User: The target is a phage tail assembly protein. Where does this 63-residue minibinder sit on it?

Target: MEFKTKSGKKVVFKDVSIDEKDMLLDSTEYTYKEDGKTIDSLVMANSTITKWIRTGLDGDTSDEFLKTLSMGDRTDIFLALQEYILVGEEKASK

Starting binder: DQLNTAKASTIDEILEAVRKEGLTSIKDIFYFVMRYIREHSEDPDARLFLAPIAREVHAAVQN

Predicted starting complex, target first:
Amino acid sequence: MEFKTKSGKKVVFKDVSIDEKDMLLDSTEYTYKEDGKTIDSLVMANSTITKWIRTGLDGDTSDEFLKTLSMGDRTDIFLALQEYILVGEEKASK
Amino acid sequence: DQLNTAKASTIDEILEAVRKEGLTSIKDIFYFVMRYIREHSEDPDARLFLAPIAREVHAAVQN
Repeated sequence: MEFKTKSGKKVVFKDVSIDEKDMLLDSTEYTYKEDGKTIDSLVMANSTITKWIRTGLDGDTSDEFLKTLSMGDRTDIFLALQEYILVGEEKASK
Repeated sequence: DQLNTAKASTIDEILEAVRKEGLTSIKDIFYFVMRYIREHSEDPDARLFLAPIAREVHAAVQN
């Protein structure tokens, strides 16, 4: 799927495997407070954002390409990837 | 001061609201969480956690 950031950067999303989807979601963790329901911190690691981008994009994901992306571009791609990967077509693997 | 107080309220409120609306699919929950954070969050970076929040809420609704 083609996606275009607000700044006009064009990328293509690939269909990730079930294992890649699980890895991305499992690695995007936050901690809970003592109540076990409340998120303790909302600091997103830049390495997590990069992991989603490298895993979810088709084509060029080299460091050279990633350096061309502003923080706004990376955020746009990351948010769109979350929707595409999480909400897109799911296969039941029970 | 205490940002985590606002976050605590948001997660519990999202789950309660999702249950009241009867949302069960990950698609419906994801877009509900996105809208809720946009309307109620003072922290613009909270939307970076949409996928893990939506997965957590979806899992809670299934049980």

Model: It covers a helical surface including target Leu25, Phe78, Gln82 and Leu86, and reaches the strand around target Leu42. All structures and outcomes here are model predictions, so experiments might show different effects.

User: What do the binder replacements N4F and A8F do?

Model: Neither Asn4 nor Ala8 touches the target steadily. The pair is predicted to stabilize the complex, making this variant the current lead. Phe4 forms a backbone hydrogen bond with target Met44 and rests against Asn46 and Ile49, while Phe8 meets target Leu42. Binder Lys7 gains a salt bridge to target Asp40. Engaging the target strand probably helps, though neither replacement is isolated.

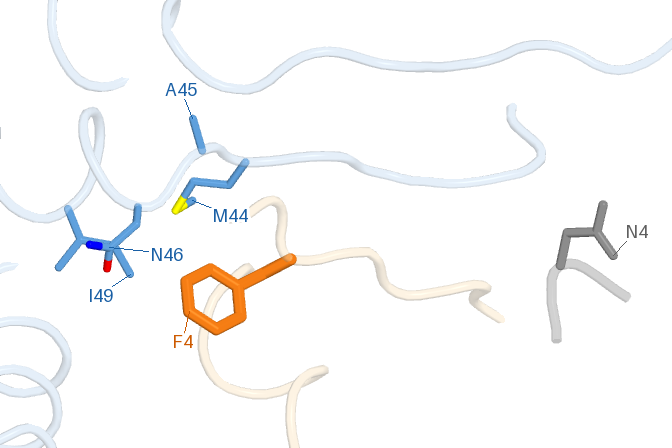
N4F near target Met44, Asn46 and Ile49, with the old binder overlaid on the new pose: old side chain gray, new orange, target blue. These views use one predicted model apiece and draw its polar contacts as dashes; the text follows the consensus of the predictions, so the two can differ.

User: How about A51M with E56R?

Model: Ala51 contacts target Gln82, and Glu56 hydrogen-bonds to target Tyr30. This variant is predicted to destabilize the complex and is dropped. Met51 reaches target Leu25, Trp52 and Leu86, while Arg56 trades Tyr30 for target Ile39. Binder Phe30 loses target Val87, so the added bulk may shift the helices.

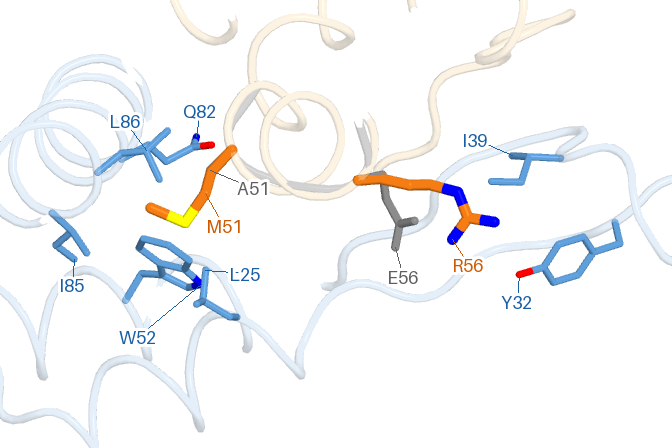
A51M and E56R with target Leu25, Ile39, Trp52 and Gln82.

User: And A6V with E56L?

Model: Ala6 pairs with the backbone of target Leu42, and Glu56 contacts target Tyr30. Together the replacements are predicted to stabilize the complex, and both join the current lead. Val6 keeps the pairing, and both new side chains lie against target Leu42, as does binder Ile11. Burying that leucine in a nonpolar cluster plausibly outweighs the lost hydrogen bond.

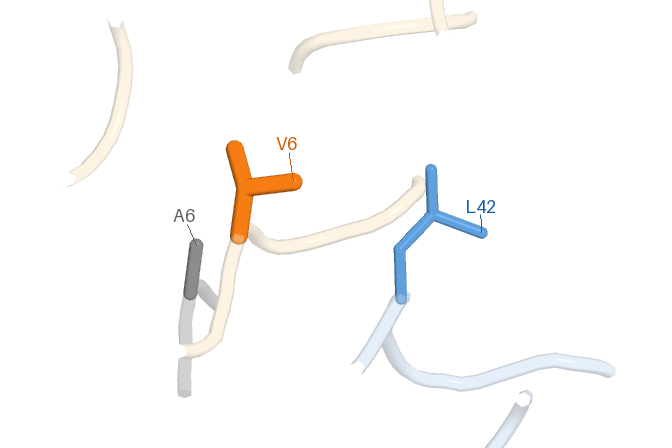
A6V beside target Leu42.

User: What happens with Q2E and F30I?

Model: Gln2 bonds to the backbone of target Asn46, while Phe30 spans target Gln82, Glu83, Leu86 and Val87. The prediction is a destabilized complex, so the current lead stays. Glu2 keeps its bond, but Ile30 reaches only target Glu83 and Leu86. Thinner coverage of that helix is a likely cost.

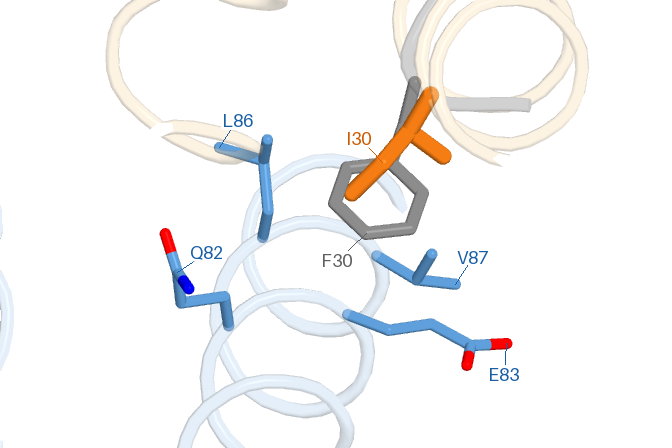
F30I against target Gln82, Glu83, Leu86 and Val87.

User: What about F4M and F8Y?

Model: Phe4 and Phe8 pair with the backbones of target Met44 and Asp40, and touch target residues including Ile49 and Ile39. These replacements are predicted to destabilize the complex greatly and are discarded. Neither new residue holds a steady contact, and binder Val6 and Leu56 stop packing against target Leu42. The strand pairing seems to loosen, though it is unclear which replacement is responsible.

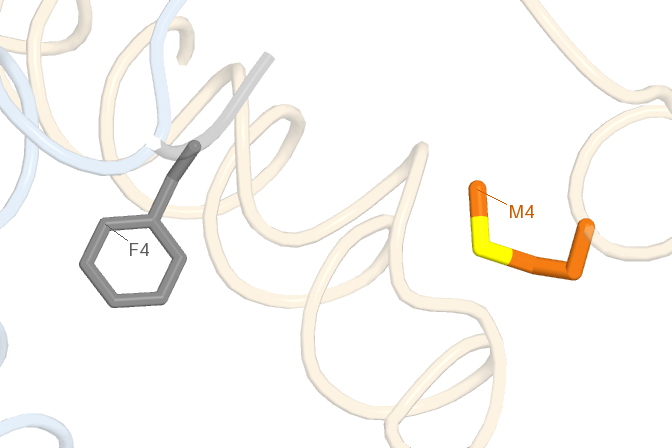
F4M with the old binder overlaid on the new pose and no target residue close enough to draw.

User: What do Q2M, I11V and E13A do together?

Model: Gln2 pairs with target Asn46, Ile11 touches target Leu42, and Glu13 has no steady partner. Predicted to stabilize the complex, this variant becomes the current lead. Contacts at all three positions stay the same, so they do not explain the gain.

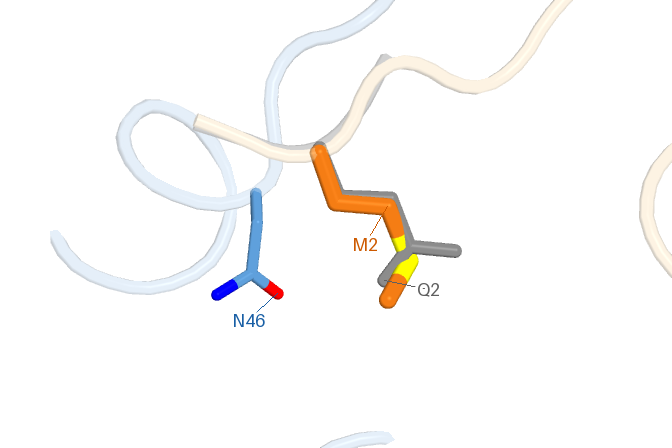
Q2M beside target Asn46.

User: And V6R with A51L?

Model: Val6 leans on target Leu42, and Ala51 on target Gln82 and Leu86. Strong destabilization is predicted, so neither is kept. Arg6 retains only its backbone bond, and binder Val11 and Leu56 also lose Leu42. Leu51 adds target Leu25 and Trp52, but binder Leu48 loses its hydrogen bond to Gln82. A broken cluster and crowding could both contribute.

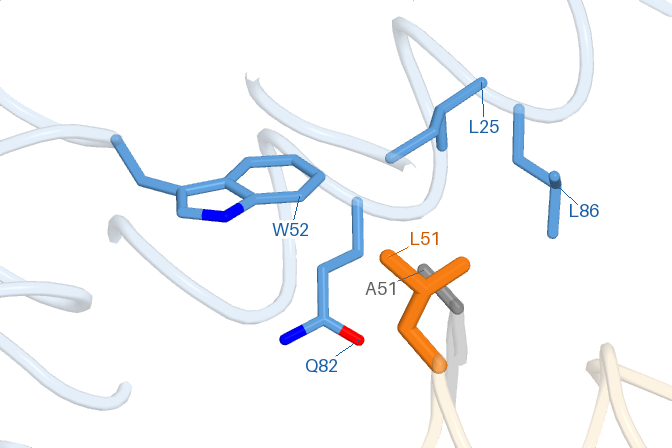
A51L among target Leu25, Trp52, Gln82 and Leu86.

User: How do F4M, K27I and F49M fare?

Model: Phe4 touches target Asn46 and Ile49, Lys27 touches target Val87, and Phe49 covers target Leu42, Val43 and Met44. The variant is predicted to destabilize the complex sharply and is set aside. Met4 stays paired and Ile27 adds contacts, but Met49 misses Met44. Binder Arg47 and Leu48 lose target Leu79 and Phe78, suggesting that the ring at 49 helps seat their helix.

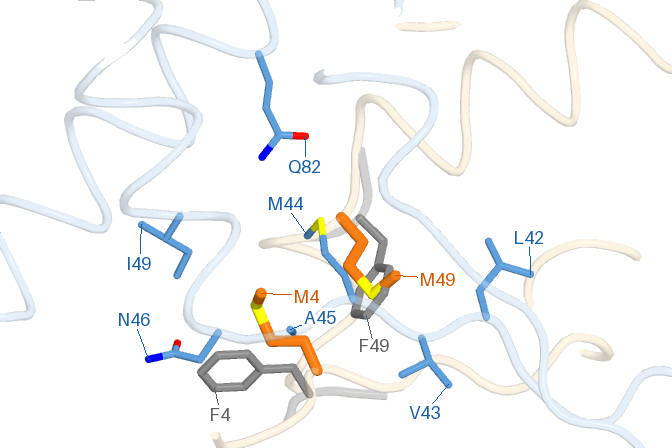
F4M and F49M with target Leu42, Val43, Met44 and Ile49.

User: What about M2I with F4N?

Model: Met2 pairs with target Asn46, and the Phe4 ring meets target Asn46 and Ile49. Predicted stability is about unchanged, and the current lead stands. Both backbone bonds survive, Ile2 rests against Asn46, and Asn4 adds hydrogen bonds to target Met44 and Asn46. Polar bonds may substitute for the ring's packing.

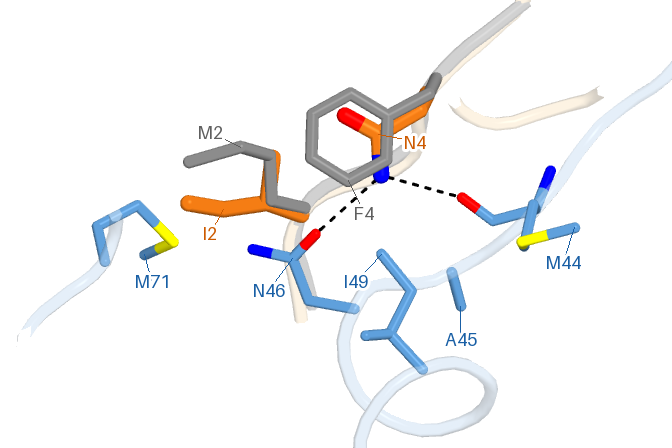
F4N and M2I near target Met44, Asn46 and Ile49.

User: And F4H with K27S?

Model: Phe4 lies against target Asn46 and Ile49, and Lys27 against target Val87. The predicted effect is neutral, so neither is adopted. His4 stays paired and hydrogen-bonds to Asn46, while the Ser27 backbone bonds to target Glu90. This also suggests that binder position 4 accepts polar side chains.

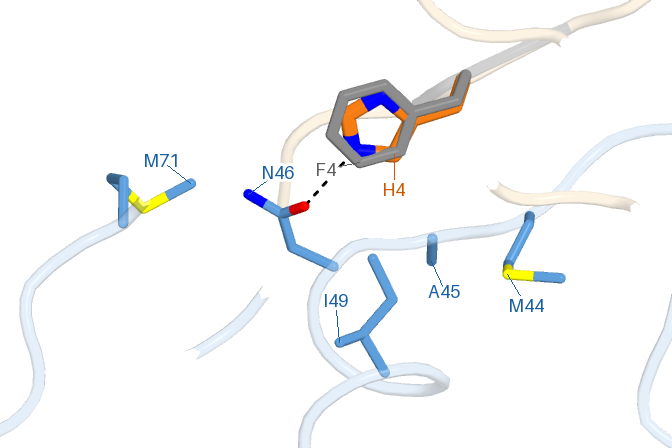
F4H near target Met44, Asn46 and Ile49.

User: What comes of V6M and L48A?

Model: Val6 touches target Leu42, while Leu48 meets target Phe78 and bonds through its backbone to Gln82. The pair is predicted to destabilize the complex and is dropped. Met6 keeps Leu42, but binder Val11 and Leu56 lose it, and Ala48 only grazes the target. Poorer nonpolar packing at either site could be responsible.

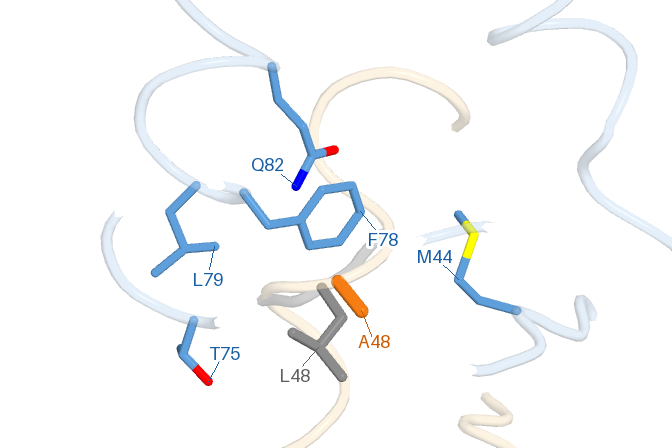
L48A facing target Met44, Phe78 and Gln82.

User: How about Y31N with A51Y?

Model: Tyr31 hydrogen-bonds to target Glu83, and Ala51 sits against target Gln82 and Leu86. The complex is predicted to be greatly destabilized, leaving the current lead in place. Asn31 has no steady contact. Tyr51 adds target Leu25, Trp52 and Ile85, but binder Phe30 loses target Val87 and binder Leu48 loses its Gln82 bond. Once more, bulk at 51 appears to displace neighbors.

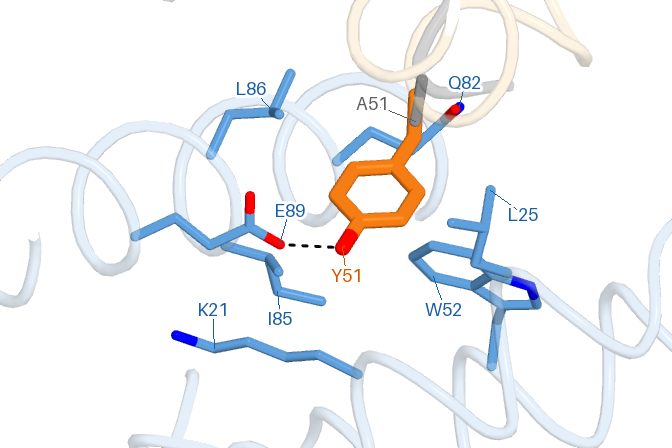
A51Y among target Leu25, Trp52, Gln82, Ile85 and Leu86.

User: What do D43E and Q62N do?

Model: Neither binder Asp43 nor Gln62 contacts the target steadily. The replacements are predicted to stabilize the complex, and both enter the current lead. The new residues also lack steady contacts, so the interface offers no explanation.

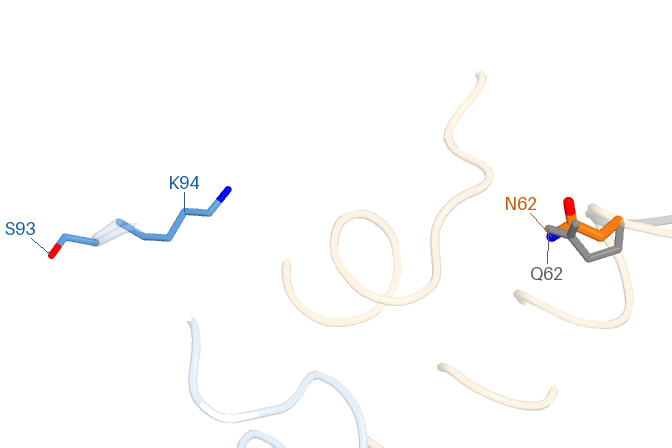
Q62N with target Ser93 and Lys94.

User: And F30D with R55F?

Model: Phe30 covers target Gln82, Glu83, Leu86 and Val87, while Arg55 bonds to the backbone of target Leu25 and forms a salt bridge with Asp26. A large predicted destabilization rules this variant out. Asp30 keeps only Leu86, Phe55 merely rests on Leu25, and binder Ile26 and Lys27 lose packing. A carboxylate probably suits this partly nonpolar patch poorly, especially beside target Glu83.

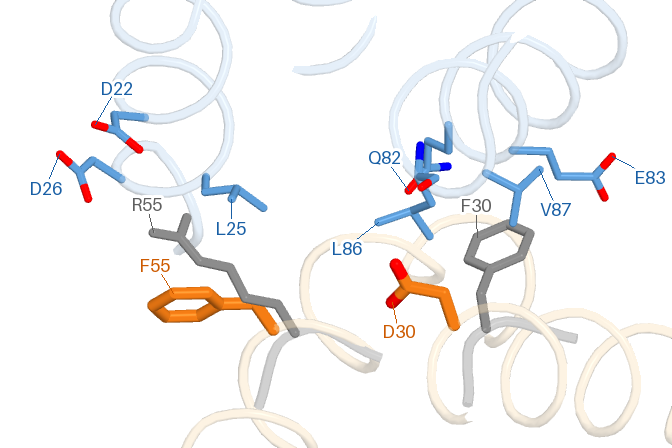
F30D and R55F with target Leu25, Asp26, Glu83 and Leu86.

User: What about V6T and F8R?

Model: Val6 touches target Leu42, and Phe8 touches target Ile39 and Leu42. Little change in stability is predicted, so the current lead remains. Thr6, branched like valine, keeps its contacts. Arg8 lies along target Ile39 and Asp40, though binder Lys7 loses its salt bridge. Both backbone bonds persist, which may explain the tolerance.

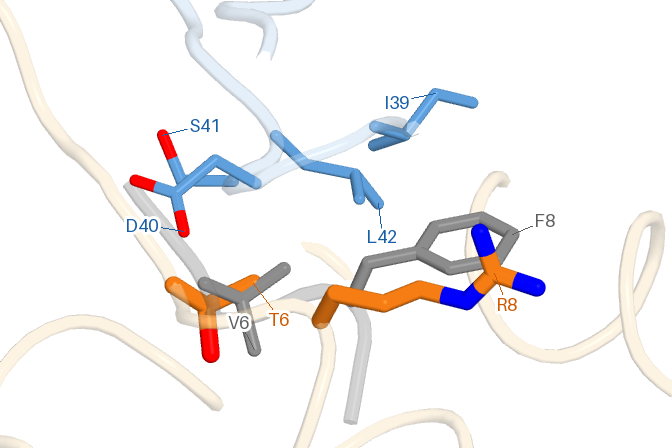
F8R and V6T along target Ile39, Asp40 and Leu42.

User: What happens with F49K and R55N?

Model: Phe49 lies across target Leu42, Val43 and Met44, and Arg55 engages target Leu25 and Asp26. This pair is predicted to destabilize the complex severely and is discarded. Lys49 only brushes the target, while Asn55 still touches Leu25 but makes neither the hydrogen bond nor the salt bridge. A charged, flexible lysine is probably a poor substitute for a ring on this nonpolar surface.

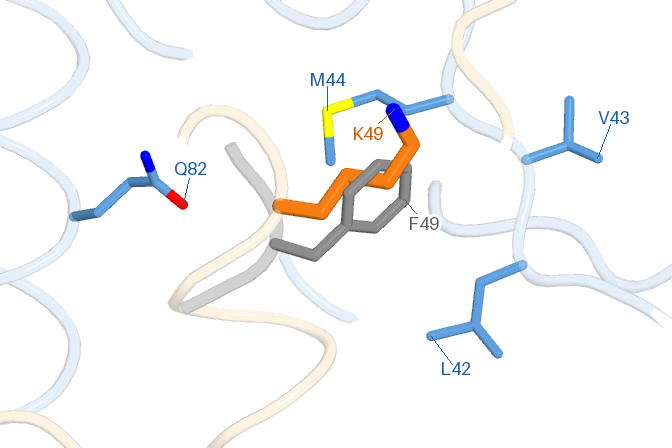
F49K with target Leu42, Val43, Met44 and Gln82.

User: How do I26V and K27R fare?

Model: Ile26 meets target Leu86, and Lys27 meets target Val87 and Lys94. The variant is predicted to leave stability much the same and is not retained. Val26 and Arg27 still reach Leu86 and Val87, so these conservative replacements seem to do similar work.

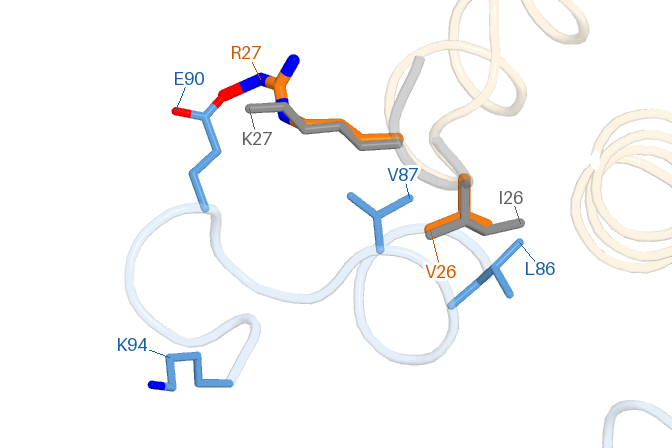
K27R and I26V near target Leu86, Val87, Glu90 and Lys94.

User: And L3F with R55E?

Model: Leu3 rests on target Val43 and Ala45, while Arg55 touches target Leu25 and bridges to Asp26. Predicted stability hardly moves, and the current lead stays. Phe3 keeps the same partners, and Glu55 retains only its packing against Leu25. The salt bridge therefore seems dispensable, which hints that F30D and F49K drive the large losses in the other variants that replace Arg55.

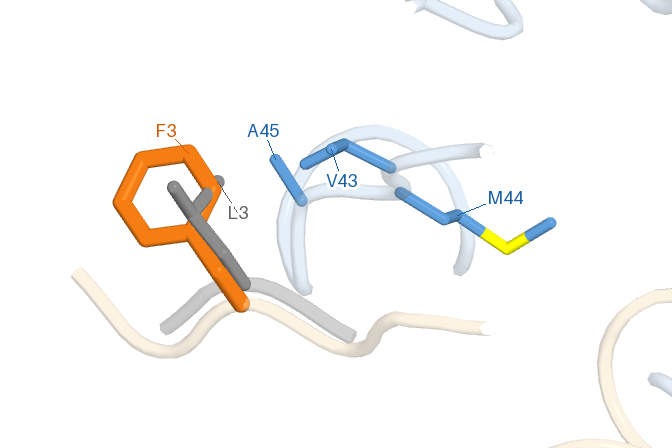
L3F beside target Val43, Met44 and Ala45.

User: Which design is best overall?

Model: It is the current lead, carrying Q2M, N4F, A6V, A8F, I11V, E13A, D43E, E56L and Q62N. Its complex is predicted to be far more stable than the starting one, and its interface is modelled with confidence.

Final binder: DMLFTVKFSTVDAILEAVRKEGLTSIKDIFYFVMRYIREHSEEPDARLFLAPIARLVHAAVNN

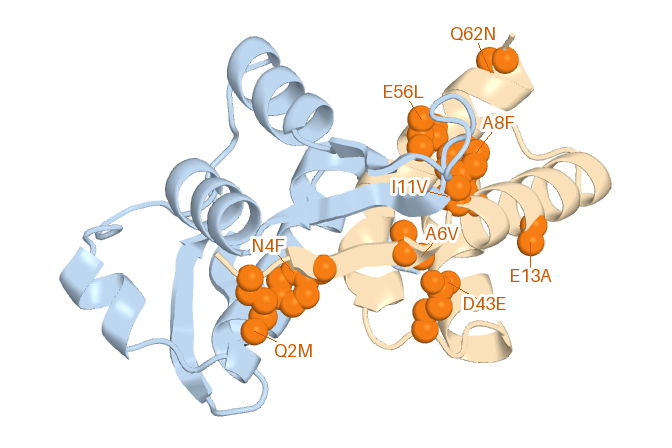
The whole final complex, with the target pale blue, the binder pale orange and side chains that differ from the start as orange spheres.

User: What does this target want from a binder?

Model: The predictions favor backbone pairing of binder positions 2, 4, 6 and 8 with target Asn46, Met44, Leu42 and Asp40. Polar side chains at 4 and 8 seem acceptable while that pairing holds. They also favor enclosing target Leu42 with a compact, branched residue at 6 and nonpolar ones at 11 and 56.

On the binder's helices, they favor Phe30 against target Leu86 and Val87, Leu48 against target Phe78, Phe49 across the target strand, and a small Ala51 beside target Gln82. Binder Tyr31 may help through target Glu83, while positions 3, 26, 27 and 55 look more tolerant. The predictions argue against bulk at 51, long side chains at 6, trimming Leu48, and giving up the rings at 30 or 49, especially for charged residues, although each lesson is inferred from replacements made in combination.